Our target is the 50S ribosomal protein L29 from Yersiniaceae.

Here is its sequence: MDIKYELVSMGNGVESLLLGNKATGFRIKHNRLMNRFEVSGAGKLKFVRRRAQANKAVVSLFERAVRAKK

And here is the starting nanobody, numbered sequentially along the chain: EVQLVESGGGLVQPGGSLRLSCAASGRTNSTVIMAWYRQAPGKGRELVAGIYWNGDTHYADSVKGRFTISRDNAKNTLYLQMNSLRPEDTAVYYCVADAVRSSSASPTDSKIAKYWGQGTLVTVSS

Co-folded model of the target and the binder:
């Protein structure tokens, strides 16, 4: 099985980050009222304005959390 | 890079037990999944058991209840406890690690590298 990241819609503007078909616990919420993307997981929250920034941030935050548990 | 060295394989009677070990070295703090694969003579490689970054485990149906995967993060060692062994468990067992490469890209372009050990032979025979 190839191990890759995926973003999967959970509805209501929320996408979950998966790796190898398993949820990482990191998410992107598109807040249309505030015109921003809200990236969260492991007790962290980051706001960005663009989809591409959100996609990069959700992966970066997850990978930092993996390294931090060492 | 991650280097993986398996040990613990050997000859065992049906119903016996073995414990495989896999020593990991190198940039091990970026591993997200570790797993055991096996390859029986004349067959393809198959996933036996895996352990995720959060400690959750997965097992092939053929080994559930008999095999246990575990990891010692302090020693960077992955284990496979194999109980109630059967002749069909005969195979070369490989330790595998999936690790995040530096400079992560977007989810669709992210690079996860797969590293393999050299394998250890388990033979289950009377």
């Amino acid at each position: 099985m190839d191990i890759k990241y995926e973003l999967v819609s959970m509805g209501n503007g929320v996408e979950s980050l998966l790796l190898g078909n398993k949820a990482t616990g990191f998410r992107i919420k598109h807040n249309r009222l505030m015109n921003r993307f809200e990236v969260s997981g492991a007790g962290k929250l980051k706001f960005v304005r663009r989809r591409a920034q959100a996609n990069k941030a959700v992966v970066s935050l997850f990978e930092r959390a993996v390294r931090a548990k060492k | 890079e991650v280097q993986l060295v398996e040990s613990g394989g050997g000859l065992v009677q049906p119903g016996g037990s073995l414990r495989l070990s896999c020593a990991a070295s190198g940039r091990t703090n970026s591993t997200v999944i570790m797993a055991w694969y096996r390859q029986a003579p004349g067959k393809g490689r198959e996933l036996v058991a895996g352990i995720y970054w959060n400690g959750d485990t997965h097992y092939a149906d053929s080994v559930k209840g008999r095999f246990t995967i575990s990891r010692d993060n302090a020693k960077n060692t992955l284990y496979l406890q194999m109980n109630s062994l059967r002749p069909e468990d005969t195979a070369v067992y490989y330790c595998v690690a999936d690790a995040v490469r530096s400079s992560s890209a977007s989810p669709t372009d992210s690079k996860i590298a797969k590293y393999w050990g050299q394998g250890t032979l388990v033979t289950v025979s009377s």

Every structure and outcome that follows is a computed prediction, with no experiment behind it.

## Step 1: Asn29

We begin in the binder's CDR1, changing asparagine 29 to glutamate. The asparagine rests against the target's Lys70.

Predicted binding is essentially unchanged, so the starting design remains the parent, the best design so far, on which we make the next swap. Glutamate touches the target's Arg67 as well as Lys70, but forms no salt bridge, which may be why the added charge earns nothing.

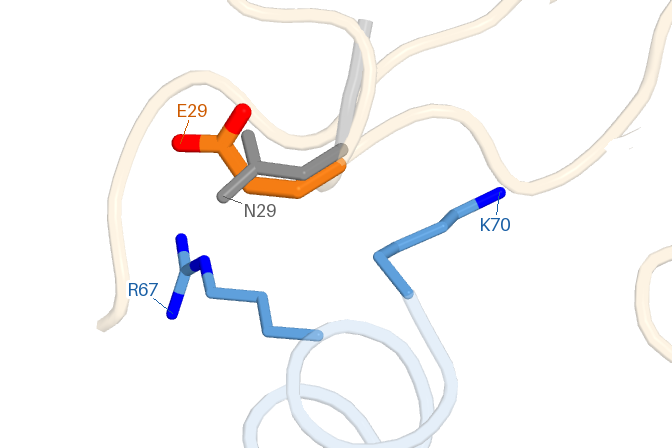
Asparagine 29 to glutamate, with the old side chain in gray, the new one in orange, and target residues Arg67 and Lys70 in blue. Dashes in these pictures mark polar contacts in a single prediction; the description keeps to bonds found in a majority of the models.

## Step 2: Ser110

Over in CDR3, we take serine 110 to leucine. This serine lies against the target's Tyr5.

Predicted affinity falls sharply, and the binder can no longer be placed reliably on the target. You might expect leucine to suit an aromatic neighbor, but there is probably too little room here.

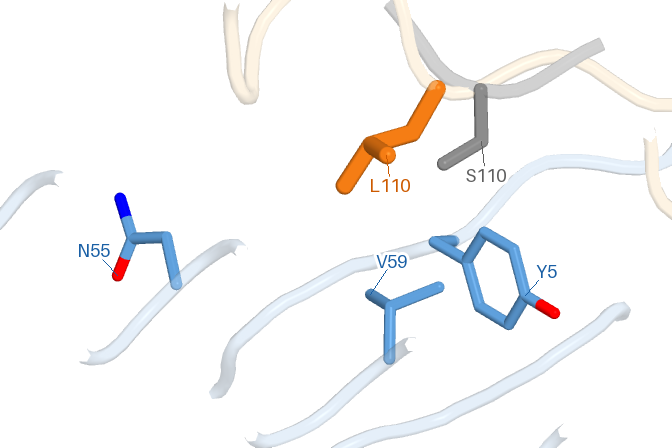
Serine 110 to leucine, with the target's Tyr5, Asn55 and Val59.

## Step 3: Asp56, Ser106 and Ser110

Now we combine aspartate 56 to tyrosine, serine 106 to threonine and serine 110 to threonine. Asp56 forms a salt bridge with the target's Lys22, Ser106 grazes its Asn55, and Ser110 meets its Tyr5.

The combination comes out behind in the prediction, with no dependable binding geometry. Losing the salt bridge is a plausible cause, though either threonine could contribute.

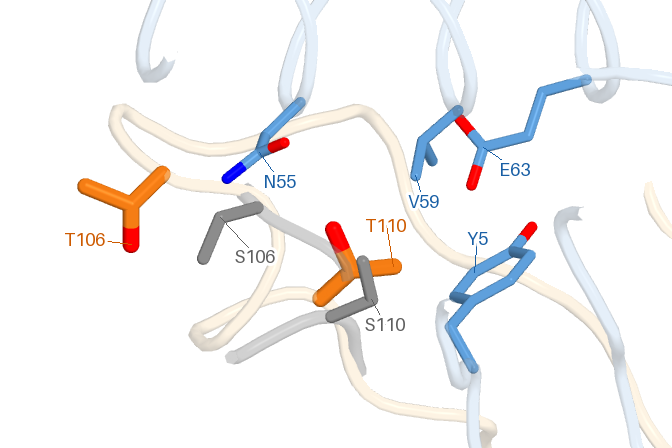
Serines 106 and 110 to threonine, with the target's Tyr5, Asn55, Val59 and Glu63.

## Step 4: Ile33, Trp53 and Ile112

Next come isoleucine 33 to aspartate, tryptophan 53 to phenylalanine and isoleucine 112 to leucine. Both isoleucines touch the target's Ile3, and Ile112 also reaches its Tyr5 and Leu19. Trp53 covers the target's Leu19, Lys22, Thr24 and Phe62.

Predicted binding is greatly reduced, and the complex becomes uncertain. A charge beside a hydrophobic residue and a smaller aromatic ring both look costly, but we cannot separate the swaps.

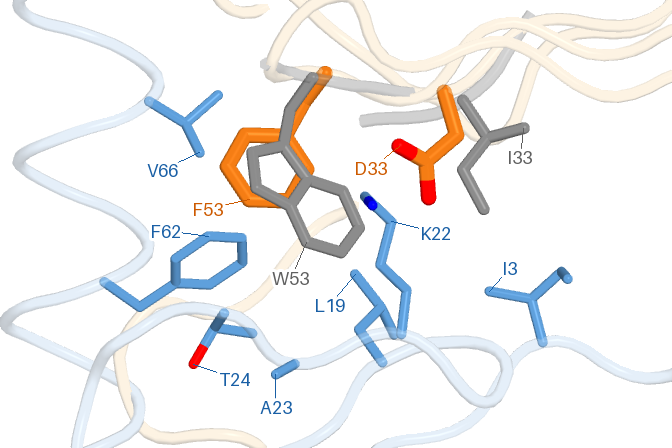
Tryptophan 53 to phenylalanine and isoleucine 33 to aspartate, overlaid on the parent's pose near the target's Ile3, Leu19, Lys22 and Phe62.

## Step 5: Asp56

Let's look at one CDR2 position alone, changing aspartate 56 to lysine. Recall that the aspartate pairs with the target's Lys22.

This variant lands far behind in the prediction, without a trustworthy pose. The likely reason is that attraction has become repulsion. The tyrosine in step 3 also removes the negative charge, so both results fit a preference for an acid here.

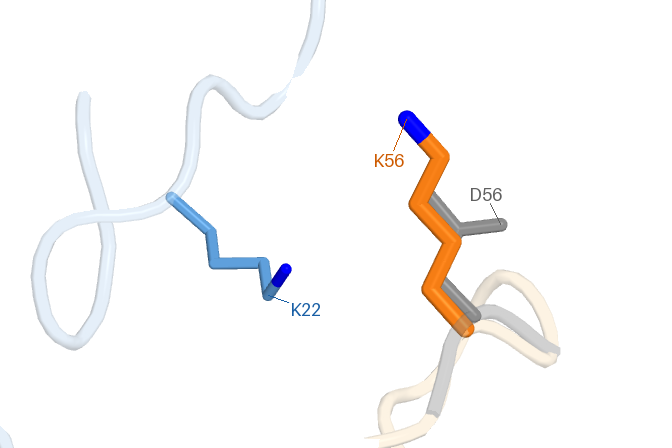
Aspartate 56 to lysine, beside the target's Lys22.

## Step 6: Val32

Back in CDR1, we change valine 32 to methionine. The valine sits on a hydrophobic patch formed by the target's Leu19, Phe62 and Val66.

Predicted affinity drops steeply, and no clear binding mode emerges. Methionine is hydrophobic too, so the trouble is probably shape: a long, flexible chain may not fit where a compact, branched one does.

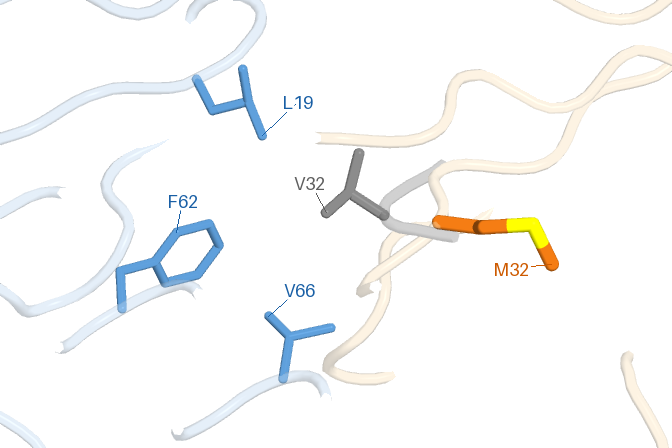
Valine 32 to methionine, laid onto the parent's pose with the target's Leu19, Phe62 and Val66.

## Step 7: Trp53

What about tryptophan 53 to arginine? The tryptophan's ring system contacts Leu19, Lys22, Thr24 and Phe62 on the target.

The prediction puts this variant well behind the parent and leaves its placement unresolved. Arginine is large, but it would bring a positive charge onto a mostly nonpolar surface beside the target's Lys22, which presumably disfavors it.

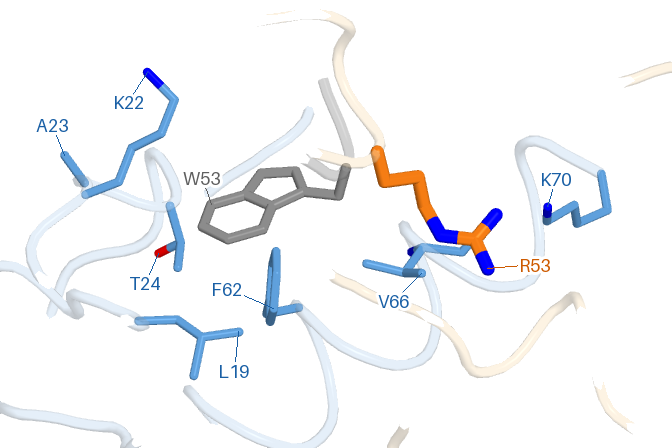
Tryptophan 53 to arginine, superposed on the parent's pose near the target's Leu19, Lys22, Thr24 and Phe62.

## Step 8: Trp53 again

Staying with those same target neighbors, we try tryptophan 53 to serine.

Again predicted binding is much reduced, with no reliable complex to inspect. Serine is small and neutral, so charge cannot explain both results. Together they suggest that this site needs the broad hydrophobic face of tryptophan.

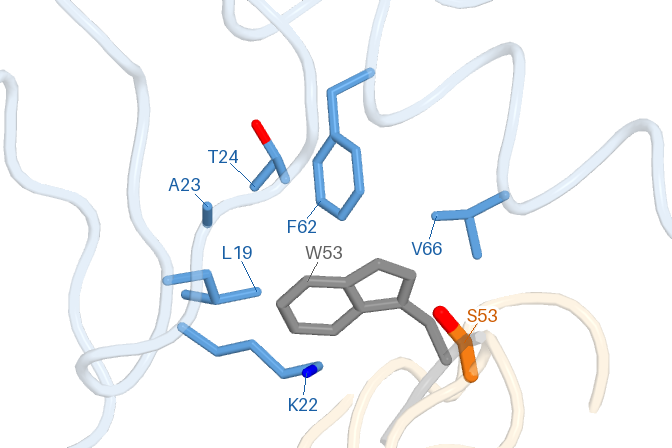
Tryptophan 53 to serine, placed on the parent's pose with the target's Leu19, Lys22, Thr24 and Phe62.

## Step 9: Pro107

In CDR3, we change proline 107 to asparagine. The proline nestles against the target's Leu7, Leu17, Asn55 and Val59.

Predicted affinity holds about level, and we keep the parent. Asparagine gives up that packing and only brushes the target's Lys56. The contacts don't explain why this costs so little, a reminder that a well-packed residue can still be replaceable.

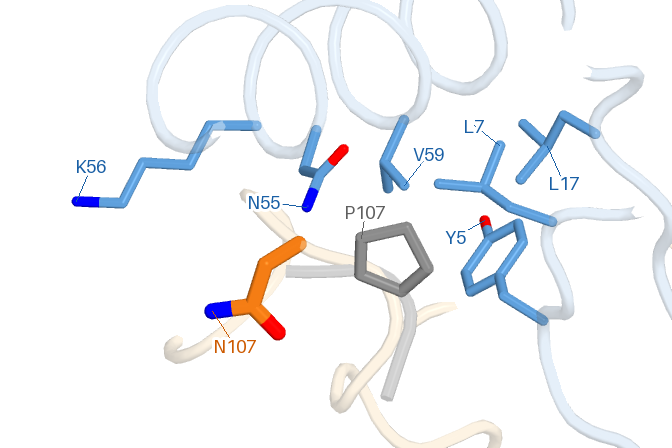
Proline 107 to asparagine, among the target's Leu7, Leu17, Asn55, Lys56 and Val59.

## Step 10: His58, Val100 and Pro107

Here we make histidine 58 to tryptophan, valine 100 to leucine and proline 107 to serine. His58 has no lasting contact with the target, Val100 touches the target's Glu63, and Pro107 has the neighbors we just met.

Predicted affinity rises, and all three swaps go into a new parent. Leu100 extends along the target's helix to touch Glu63, Val66 and Arg67, while the binder's Arg101 gains a backbone hydrogen bond to that same Arg67. Trp58 finds no steady partner, and Ser107 makes only glancing contacts. The longer reach of leucine is a tempting explanation, but no variant isolates it.

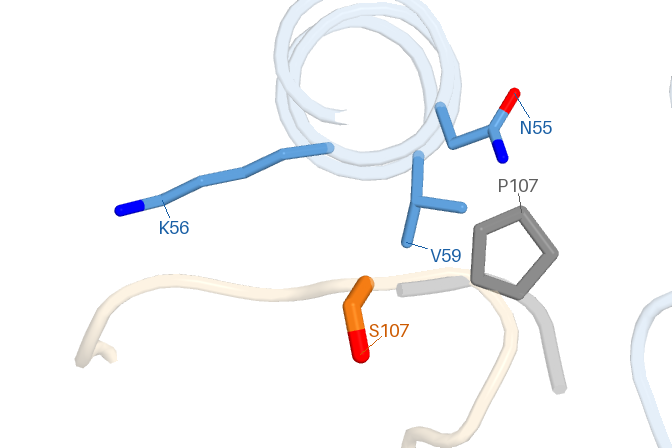
Proline 107 to serine, with the old binder laid onto the new pose near the target's Asn55, Lys56 and Val59.

## Step 11: Ala113

On this parent, we change alanine 113 to proline. This CDR3 alanine makes no consistent contact with the target.

Predicted binding is reduced. Proline doesn't engage the target either, but the binder shifts. Its Ile33 picks up the target's Leu19, and its Leu47 reaches Met1 and Ile3. Meanwhile, the binder's Ser30 and Arg101 lose their hydrogen bonds to the target's Arg67, and Leu100 leaves Val66. Proline's restricted backbone probably reshapes the loop.

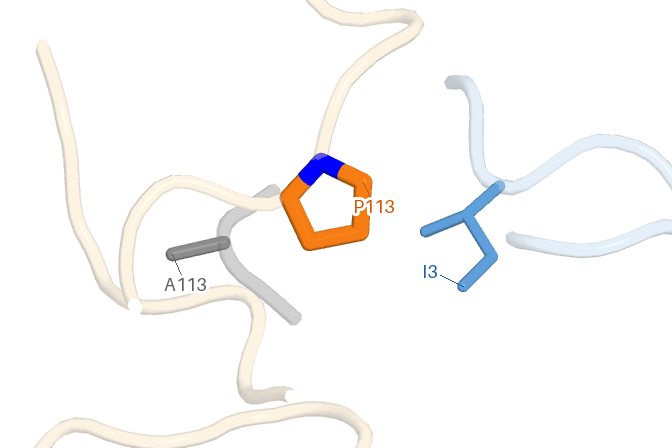
Alanine 113 to proline, with the target's Ile3.

## Step 12: Tyr52

Now we remove a hydroxyl from CDR2, taking tyrosine 52 to phenylalanine. The tyrosine leans on the target's Lys22.

The variant comes out behind in the prediction. Phenylalanine keeps Lys22 and adds the target's Thr24, and the binder's Trp58 also reaches Lys22. However, Trp53 trades the target's Leu19 for Ala65 and Val66, Ile33 leaves the target's Ile3, and Ser30 loses its hydrogen bond. The hydroxyl may help keep the interface aligned.

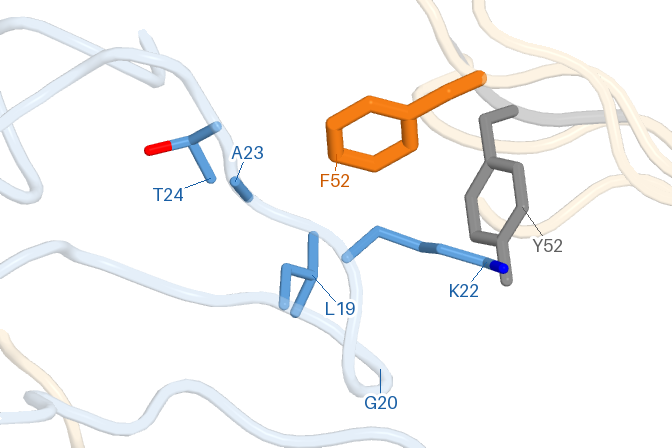
Tyrosine 52 to phenylalanine, near the target's Leu19, Lys22 and Thr24.

## Step 13: Ile112

Next is isoleucine 112 to valine, at a position touching the target's Ile3, Tyr5 and Leu19.

Predicted binding is about the same, so the parent stays. Valine retains only Ile3, which the binder's Asp98 no longer touches, while Ser106 gains contact with the target's Ser60. Perhaps these changes offset each other, or perhaps the extra reach of isoleucine matters little.

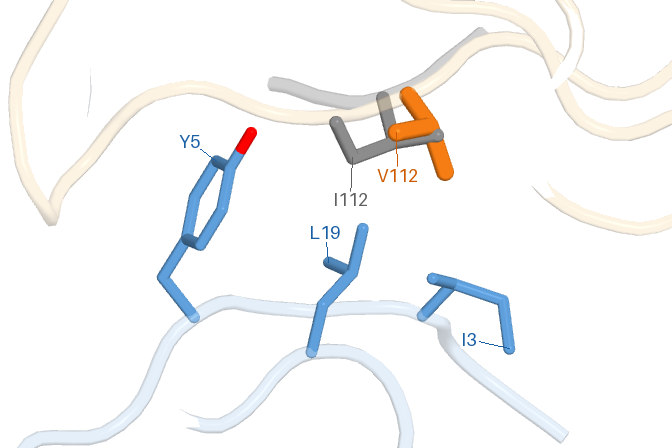
Isoleucine 112 to valine, with the target's Ile3, Tyr5 and Leu19.

## Step 14: Thr31

We return to CDR1 for threonine 31 to aspartate. The threonine only skims the target's Val66.

Predicted affinity falls a long way, and the binder's position becomes doubtful. So light a contact hardly explains that. A carboxylate may be poorly tolerated beside valine, or threonine may support the loop's shape.

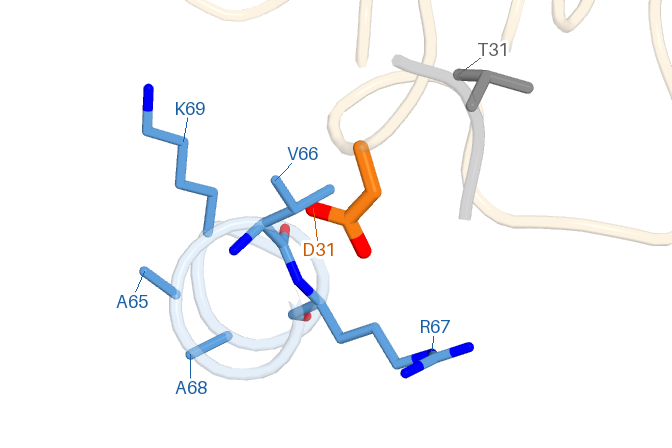
Threonine 31 to aspartate, overlaid on the parent's pose beside target residues Ala65 through Lys69.

## Step 15: Arg27

In the same loop, we change arginine 27 to serine. The arginine sits close to the target's Arg67.

Predicted binding is improved, and Ser27 joins the parent. The serine has no steady contact with the target, so the gain most likely comes from relieving repulsion between positive charges. Notice that a swap can help without adding any interaction.

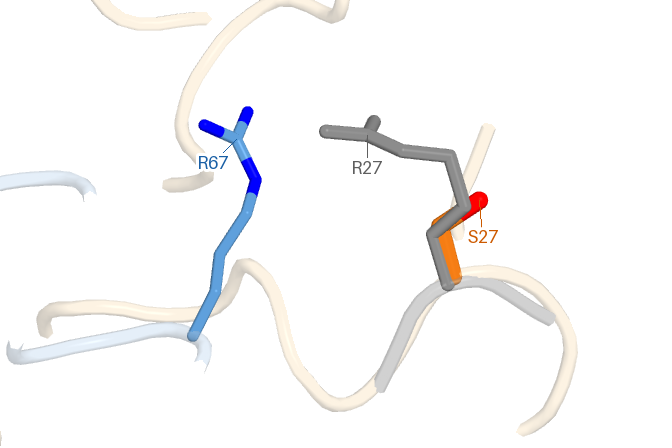
Arginine 27 to serine, with the target's Arg67.

## Step 16: Ala113 again

With Ser27 in place, we revisit alanine 113 to proline. The alanine still has no regular partner on the target.

This time the variant comes out far behind in the prediction. Proline stays out of steady contact and the pose shifts again. New contacts include a hydrogen bond from the binder's Tyr52 to the backbone of the target's Gly20, but Ser106 leaves the target's Val59, and Ser30 and Arg101 again release its Arg67. That repeated loss suggests the bonds to Arg67 matter.

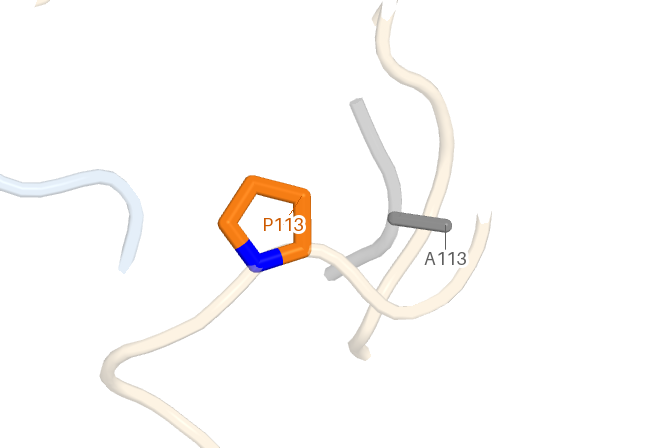
Alanine 113 to proline, with no target residue near enough to draw.

## Step 17: Thr31, Tyr52 and Ser106

We now combine threonine 31 to alanine, tyrosine 52 to alanine and serine 106 to threonine. Thr31 grazes the target's Val66, and Tyr52 lies against its Lys22. In this parent, Ser106 touches the target's Val59 and Ser60 and hydrogen bonds to Glu63.

Predicted binding is severely reduced, and no convincing pose remains. Removing the tyrosine ring could be responsible, as could crowding at position 106 or altering CDR1.

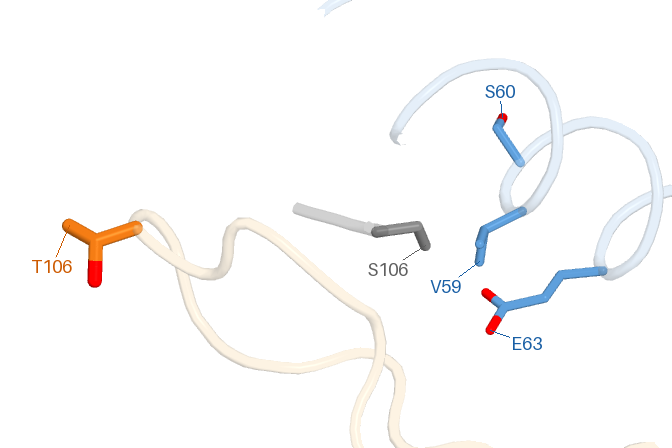
Serine 106 to threonine, laid onto the parent's pose with the target's Val59, Ser60 and Glu63.

## Step 18: Asn54

In CDR2, we change asparagine 54 to aspartate. The asparagine makes only faint contact with the target's Lys22.

Predicted affinity rises, and we keep the swap. Asp54 forms a salt bridge with Lys22, alongside the binder's Asp56. It probably helps by adding a complementary charge with almost no change in shape.

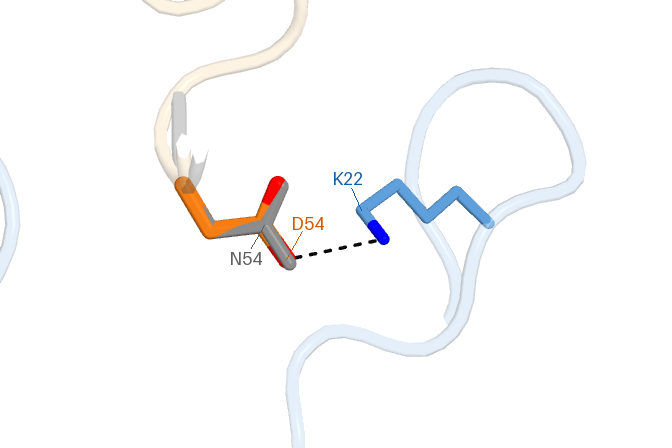
Asparagine 54 to aspartate, beside the target's Lys22.

## What this target wants

That gives us the best design of the series, far ahead of the start in the prediction. It carries arginine 27 to serine, asparagine 54 to aspartate, histidine 58 to tryptophan, valine 100 to leucine and proline 107 to serine.

Here is its sequence: EVQLVESGGGLVQPGGSLRLSCAASGSTNSTVIMAWYRQAPGKGRELVAGIYWDGDTWYADSVKGRFTISRDNAKNTLYLQMNSLRPEDTAVYYCVADALRSSSASSTDSKIAKYWGQGTLVTVSS

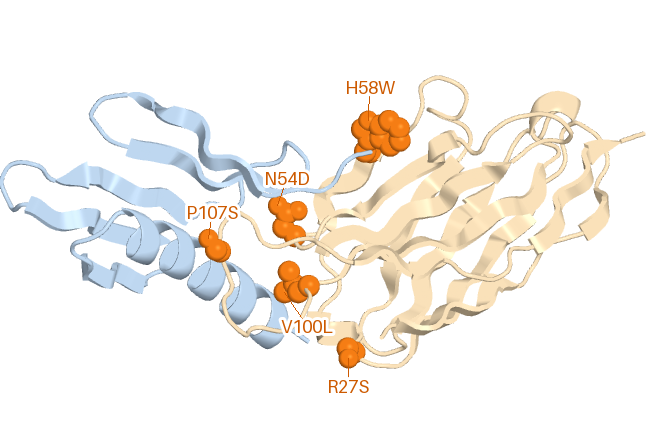
The whole final complex, with the target in pale blue, the binder in pale orange, and side chains that differ from the start as orange spheres.

So what do the predictions favor? First, they favor a closely fitted hydrophobic center, with the binder's compact Val32 and broad Trp53 against the target's Leu19 and Phe62. Nearby, the binder's Ile33 and Ile112 cover the target's Ile3, and valine is tolerated at 112.

Second, they favor well-placed charge. The target's Lys22 suits aspartates at binder positions 54 and 56, with tyrosine at 52, while its Arg67 is better left without a positive neighbor at binder position 27. Acids are not favored everywhere: one makes little difference at 29, and one is costly at 31.

Third, they favor keeping hold of the target's helix. The binder's Ser30 and the backbone of Arg101 hydrogen bond to Arg67, Ser106 bonds to Glu63, and Leu100 supplies nonpolar contact. Position 107 appears forgiving.

Finally, the predictions argue against methionine at binder position 32, losing the hydroxyl at 52 or the tryptophan at 53, a positive charge at 56, bulk at 110, and proline at 113, which shifts the modelled pose without itself engaging the target.